The starting design is a 69-residue minibinder against a SAM-dependent methyltransferase from Bdellovibrionales. No binding has been measured: every structure and outcome here is a computational prediction.

Target sequence, possibly one domain of the protein: MNTISFSENAEGYLIPLEGTVALCSLKDATSEAEKWVSEQNMSISNEIVVLGLGAGFHIRALQEAHPGLKIHIVECRDQLAPIYKKQIQSVIENYSCYHNLEELLSSELFERTITKSLPVYFFRQCWGMQEDLFYSLWKNLTGRSVYAIARHFANLGLEIDETTLATLKTTEAPLTIRDATDIIINSKTPEARAQRSYFEALKELIK

Starting binder: MLKIEEKKLIKEFFKHYLKYFIYFLESDVNFLKQEVSYYSKDSELRKEYKEQLKEAKELYEFIKEIEEA

The two are predicted to dock like this:
């Protein structure tokens, strides 16, 4: 694993670097975070997941812009715990560190996210050198793996057999909205059968 | 393209799944926005993500029109 080091910015905040990659701007972290918040299409949900802690500037900016928003911070690097403890813990109580996908999939946060359809956001720079793992976490939290999409559909009451799911070849790429539509079309539930012609029409519009 | 009556009919048949489709597409848009902003202006990946973002936004707006009908 690459070493995490820290650089102190002009305001006295620690900014982590993973190897040579700074996890946020060394010079303009506050402005960068405010811009990031302004660019997010925030849903009306009062509860979200954020993948990556970085130096926490974007987390504080979210809290300032959306007071009362419940934020679950997800990290995968234990070495960032000092940033959480020193700079974030006073405003955010929910911090989880998963070192692999299996830890996420067995967590209460995964179940909560799937069940409540919690929005998932990230500031991409904060991922640093952990792109593959964070991408895998995002894919599952937002229902884009075969396992995760089956869990979402179960929560919607859609019965999908394993044969139907097996026909969707799992690739490294996330499942698409077209894949989700195909699962519905091919479902054997009475509801899907009754509505099949409308799903076929929707599939043609999606292309 | 669709008439208001057609949108309302689609909305009634899809209302069980409309929230899921909106959630799915919002996640796509949010992801693609971050990928576009992360890569440099000269990157071929940024260009590819920009095209995907445009397509995702168009589909998202379409589904929102169905929801609002």
């Amino acid at each position: 694993m690459n070493t995490i080091s820290f650089s102190e910015n002009a305001e006295g905040y620690l900014i982590p670097l993973e190897g040579t990659v700074a996890l946020c701007s060394l010079k303009d972290a506050t402005s960068e975070a405010e811009k990031w918040v302004s660019e997010q299409n925030m849903s009306i949900s009062n509860e979200i997941v954020v993948l990556g802690l970085g130096a926490g500037f974007h987390i504080r900016a979210l809290q300032e812009a959306h007071p009362g928003l419940k934020i679950h911070i997800v990290e995968c690097r234990d070495q960032l715990a000092p940033i959480y403890k020193k700079q974030i813990q006073s405003v955010i109580e929910n911090y989880s560190c998963y070192h692999n996908l299996e830890e996420l999939l067995s967590s209460e946060l995964f179940e909560r996210t799937i069940t409540k359809s919690l929005p998932v956001y990230f500031f991409r720079q904060c991922w640093g050198m952990q792109e593959d793992l964070f991408y895998s976490l995002w894919k599952n939290l937002t229902g884009r793996s075969v396992y995760a999409i089956a869990r979402h559909f179960a929560n919607l009451g859609l019965e999908i057999d394993e044969t139907t799911l097996a026909t969707l070849k799992t690739t490294e790429a996330p499942l698409t909205i077209r894949d989700a539509t195909d699962i519905i079309i091919n479902s054997k539930t009475p509801e899907a059968r009754a509505q099949r012609s409308y799903f076929e029409a929707l599939k043609e519009l999606i292309k | 393209m669709l008439k208001i009556e057609e949108k309302k009919l689609i909305k009634e048949f899809f209302k069980h799944y409309l929230k899921y489709f909106i959630y799915f597409l919002e996640s796509d848009v949010n992801f693609l926005k971050q990928e576009v902003s992360y890569y440099s202006k000269d990157s071929e990946l940024r260009k590819e993500y920009k095209e995907q973002l445009k397509e995702a936004k168009e589909l998202y707006e379409f589904i929102k029109e169905i929801e609002e009908a």

The binder's first helix makes most of the contacts. Its F13, F14, Y17, Y20 and F21 lie against a largely nonpolar target surface that includes L156, I184 and F199. Farther along, binder F24 and D28 meet target R144, binder F31 sits among aromatic rings, and binder E35 pairs with target R124. The second helix rests L59 and F62 near the target's C terminus. This design is the initial running best.

## Trial 1: positions 17 and 23

Predicted affinity after Y17F and Y23W is essentially unchanged, so neither is kept. Without its hydroxyl, binder residue 17 retains its nonpolar partners and adds target F153 and L158. The larger ring at 23 reaches target L141, T142 and G143 while preserving a hydrogen bond to the L118 backbone. These extra contacts bring no net benefit.

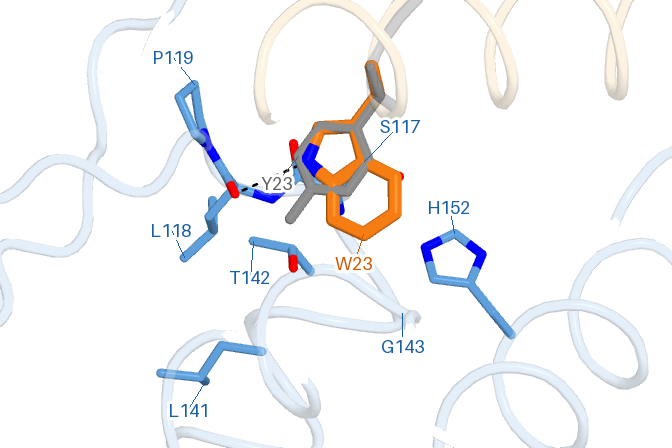
Y23W near target S117, L118 and H152, with the old side chain gray, the new one orange and target residues blue. Only one of the repeated predictions is pictured each time, with dashes for its possible hydrogen bonds; the text follows the consensus of the predictions, so the two can differ.

## Trial 2: positions 2, 21 and 60

Against the running best, the L2S, F21Y, Y60R variant is predicted to bind far worse. Binder residue 21 exchanges target I184 and L202 for I206, and binder Y17 loses target L156 and I184. A hydroxyl at 21 may suit this greasy site poorly. Positions 2 and 60 make little contact, though they could affect the fold.

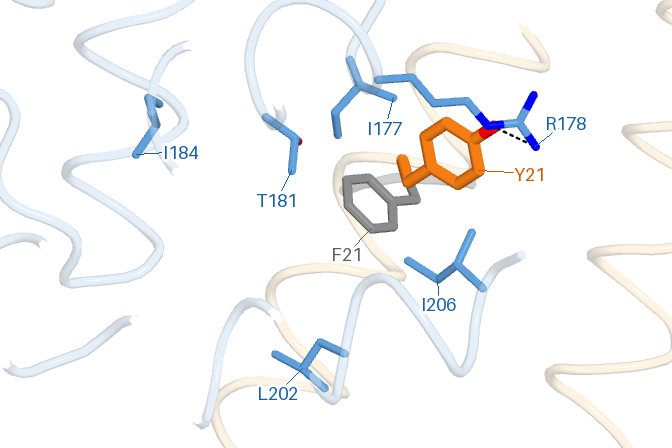
F21Y with target I177, I184, L202 and I206.

## Trial 3: positions 14 and 21

In silico, F14Y with F21L should lower affinity. Binder Y14 gains a hydrogen bond to the backbone of target F199 but loses L202. Leucine at 21 reaches only target I177, giving up I184 and L202. Both replacements of F21 thus lose the same partners, suggesting that shape matters there as well as hydrophobicity.

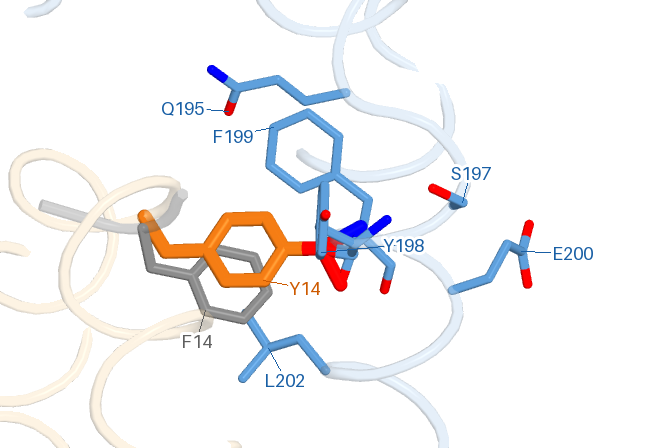
F14Y beside target Y198, F199 and L202.

## Trial 4: positions 38, 60 and 62

The Y38D, Y60R and F62I mutations reduce predicted affinity. Binder Y38 lies against target R124 and Q125, whereas the short aspartate only grazes R124 despite its complementary charge. Isoleucine at 62 likewise keeps little contact with target L205, and residue 60 stays marginal. Losing two broad aromatic surfaces is a plausible cause.

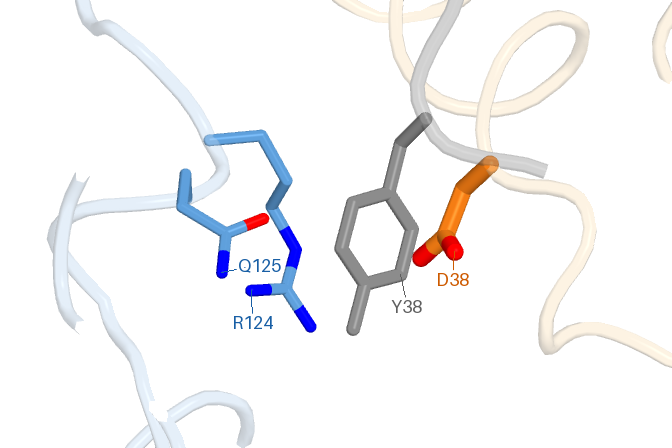
Y38D next to target R124 and Q125.

## Trial 5: positions 24, 27 and 38

For F24Y, S27Y and Y38E, the model expects binding to fall sharply. In the running best, F24 lies against target R144, T176 and I177, and the small binder S27 against target T142. Enlarging both may crowd the interface, while Y38E removes a ring. The variant cannot be placed reliably, so this remains conjecture.

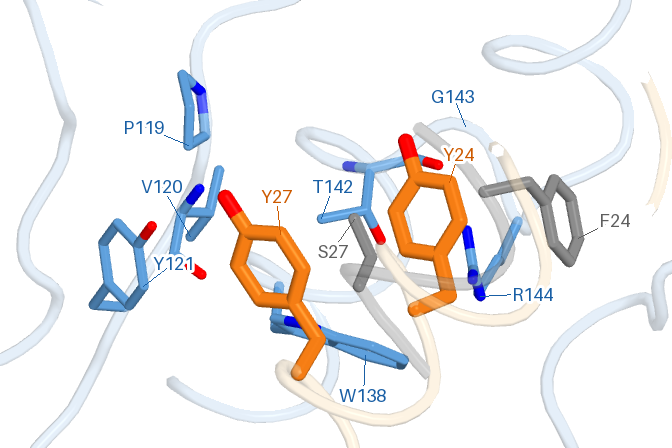
F24Y and S27Y near target T142 and R144, with the variant overlaid on the earlier design's pose.

## Trial 6: positions 14, 25 and 39

Modelled affinity after F14V, L25Y and Y39L is greatly reduced. Valine at 14 keeps none of phenylalanine's contacts with target Y198, F199 and L202, and binder Y17 and F21 both lose target I184. Binder Y25 still meets target I177, while binder residue 39 loses only glancing contacts. Valine may be too short, although its effect is not isolated.

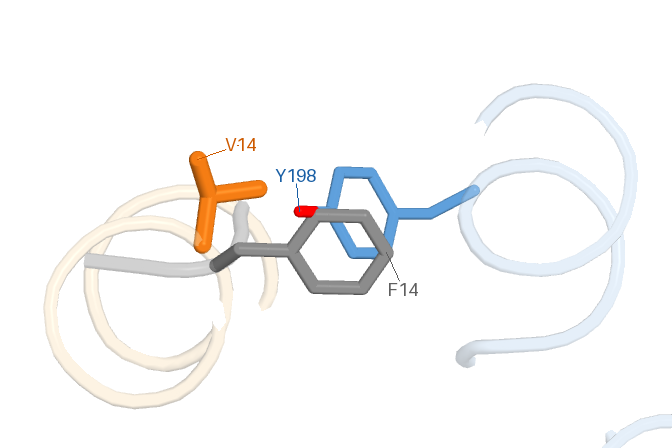
F14V near target Y198, with the old binder overlaid on the new pose.

## Trial 7: positions 9, 13 and 24

The L9A, F13L, F24H variant is judged worse than the running best in computed binding. Binder L13 retains target Y198 but loses Q195. Histidine at 24 holds target R144 but gives up T176 and I177, perhaps because a smaller, more polar ring fits them poorly. Binder residue 9 makes no lasting contact in either form.

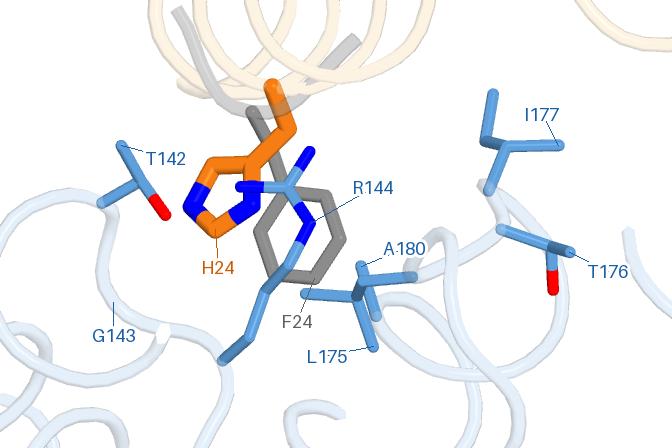
F24H with target R144, T176 and I177.

## Trial 8: positions 25, 34 and 59

In silico, L25R, Q34Y and L59I should lower affinity severely. Binder Q34 hydrogen-bonds to target W36 and the R124 backbone, an arrangement that a bulky tyrosine may not reproduce. L25R introduces charge where leucine touches nonpolar target I177, and L59I reshapes the side chain facing target I206. With no dependable structure of the complex, the cause stays open.

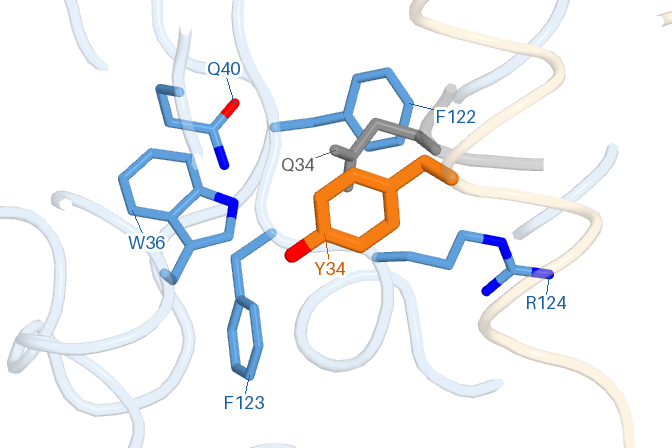
Q34Y near target W36, F122 and R124.

## Trial 9: positions 2 and 28

The L2F and D28E mutations are roughly neutral for predicted affinity, and the starting design remains the running best. Binder F2 gains a contact with target L205, and glutamate at 28 preserves the salt bridge to target R144. The flexible arginine apparently accommodates either length of acid.

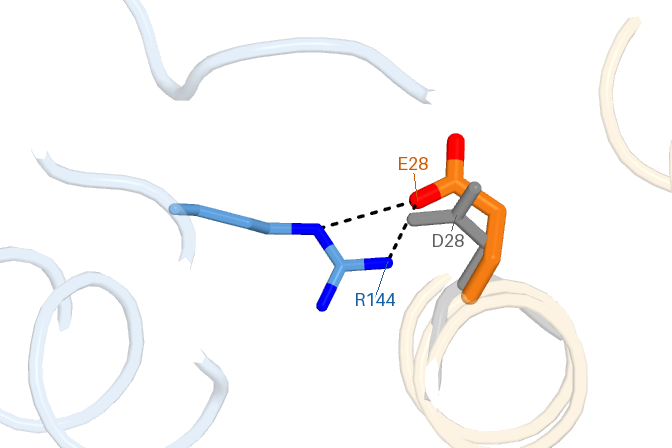
D28E beside target R144.

## Trial 10: positions 24 and 59

For F24L with L59F, binding is expected to fall steeply. Binder L24 keeps its backbone hydrogen bond to target R144 and still touches I177, but loses T176. Binder residue 59 switches from target I206 to R178. A flat ring at 24 may cover the arginine better than leucine does, though added bulk at 59 could also be responsible.

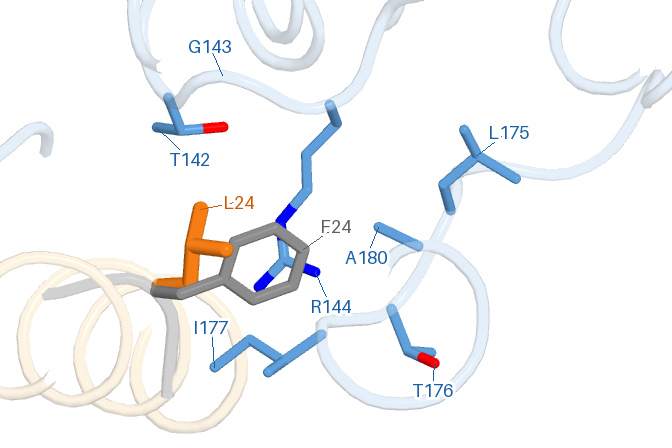
F24L among target R144, T176 and I177.

## Trial 11: positions 16 and 59

Predicted affinity after H16K and L59N is improved, and this variant becomes the running best. Binder K16 keeps the hydrogen bond to the backbone of target L156 but no longer lies against E191. Asparagine at 59 trades packing against target I206 for contact with the terminal K207, including a hydrogen bond to its backbone that a leucine side chain cannot make. Binder F21 also gains target A180 and T181 while losing L202. The new polar contact may help, but neither mutation is tested alone.

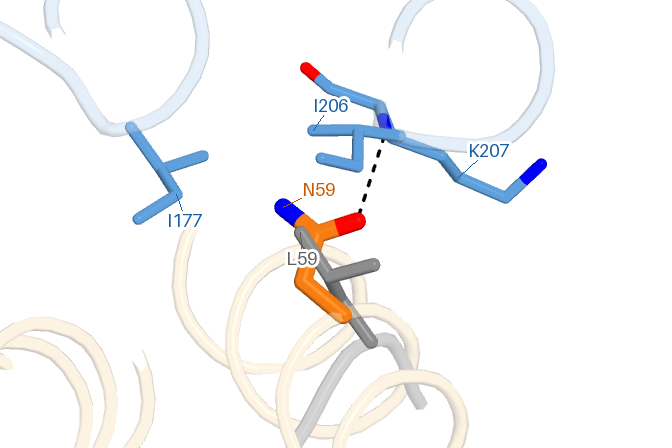
L59N with target I177, I206 and K207.

## Trial 12: positions 24, 28 and 30

Compared with the new running best, the F24Q, D28A, N30D variant has far worse predicted binding. Binder Q24 adds hydrogen bonds to target R144 and the T142 backbone but leaves T176 and I177. Alanine at 28 removes the salt bridge, and aspartate at 30 loses target Y121. The added hydrogen bonds seem unable to repay the lost packing and charge pairing.

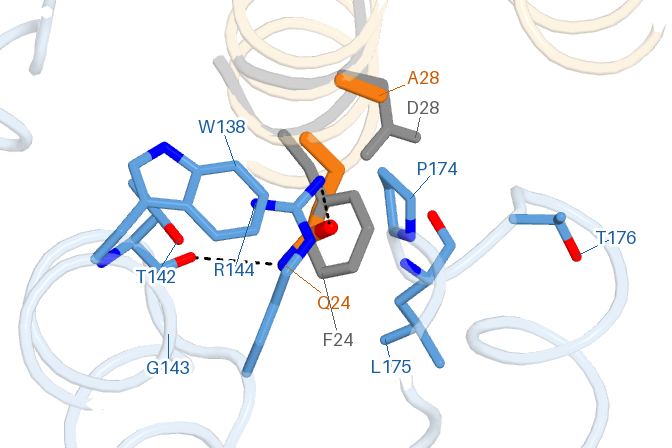
F24Q and D28A around target T142, R144 and T176.

## Trial 13: positions 14, 17 and 30

In silico, F14L, Y17F and N30I should raise affinity, and all three join the running best. Binder L14 keeps target F199 and exchanges L202 for Q195 and Y198, while nearby binder I10 gains target A194 and Q195. Binder F17 loses target F199 but stays among F153, L156, L158 and I184. Isoleucine at 30 presents a nonpolar surface to the ring of target Y121 in place of an amide. Better hydrophobic matching is a reasonable inference for the group, without crediting any one member.

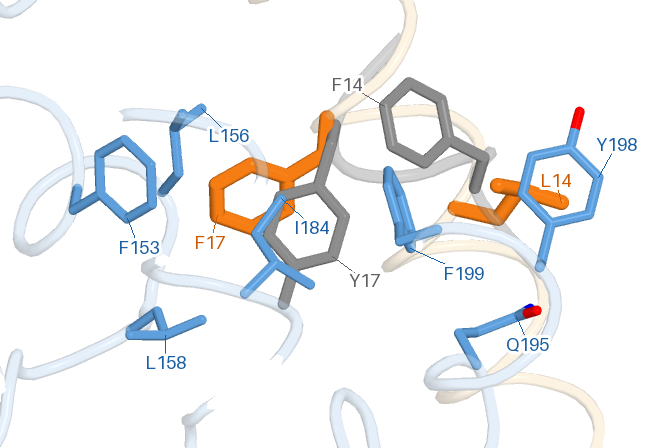
Y17F and F14L with target F153, L156, I184, Y198 and F199.

## Trial 14: positions 23, 27 and 55

The Y23W, S27Q and E55D mutations leave computed affinity about level and are not carried forward. Binder W23 adds target T142, binder Q27 reaches target P119 and hydrogen-bonds to the V120 backbone, and binder D55 stays against target K207. As in trial 1, more contact in this region yields no clear gain.

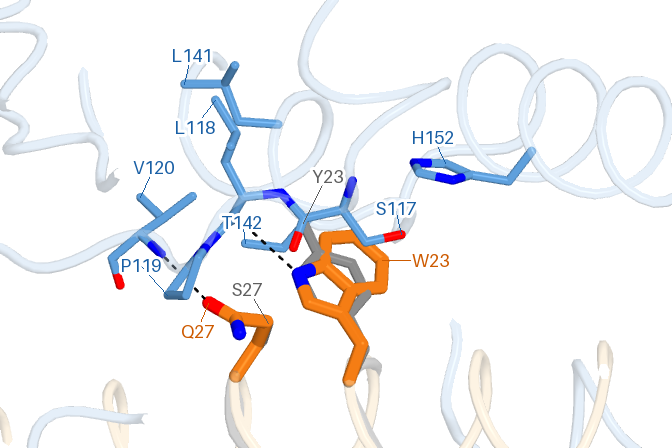
Y23W and S27Q near target L118, P119, V120 and T142.

## Trial 15: positions 18, 30 and 31

For L18Q, I30F and F31I, the model expects binding to fall. The local contacts do not explain this: binder Q18 gains a hydrogen bond to target Y198, binder F30 adds target F122, and binder I31 retains target F122, Y135 and W138. Isoleucine may fill that aromatic site less well. Elsewhere, binder I10 and K16 lose hydrogen bonds to target Q195 and L156, respectively, which may also contribute.

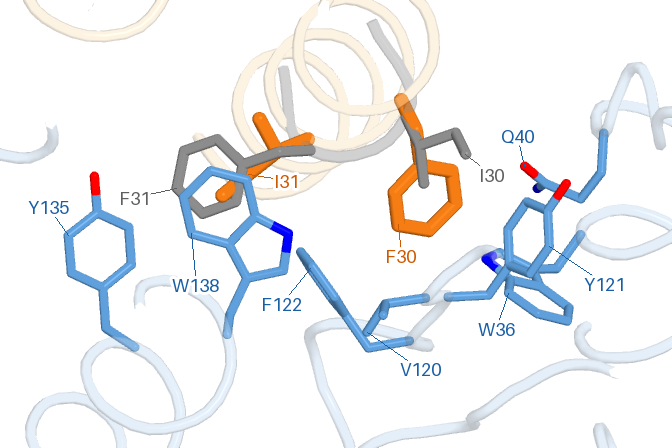
F31I and I30F among target Y121, F122, Y135 and W138.

## What the target wants

The best design overall comes from trial 13 and carries F14L, H16K, Y17F, N30I and L59N. It is predicted to bind far better than the start, with a confidently modelled interface.

Final binder: MLKIEEKKLIKEFLKKFLKYFIYFLESDVIFLKQEVSYYSKDSELRKEYKEQLKEAKENYEFIKEIEEA

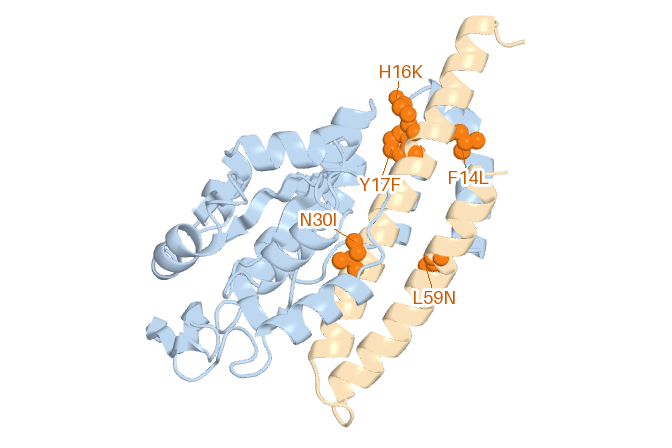
The final complex, with the target pale blue, the binder pale orange and side chains that differ from the start as orange spheres.

The predictions favor a long helix with an aromatic, largely nonpolar face. Binder F13, F17, Y20 and F21 cover the target surface around F153, L156 and I184, binder F24 spans target R144, T176 and I177, and binder F31 meets target F122, Y135 and W138. Leucine suits binder position 14, isoleucine position 30 and tyrosine position 38. The favored polar groups on the binder have definite partners: either acid at 28 for target R144, Q34 and E35 for target R124, and K16 and N59 for the target backbone at L156 and K207.

Because every trial combines mutations, the warnings for single positions are inferences. The predictions disfavor replacing binder F21 or F24, shrinking residue 14 to valine, placing an acid at 38, or putting a bulky ring at 34 or 59, and they show no reward for enlarging residue 23. Above all, they favor preserving the central nonpolar packing over trading it for extra hydrogen bonds.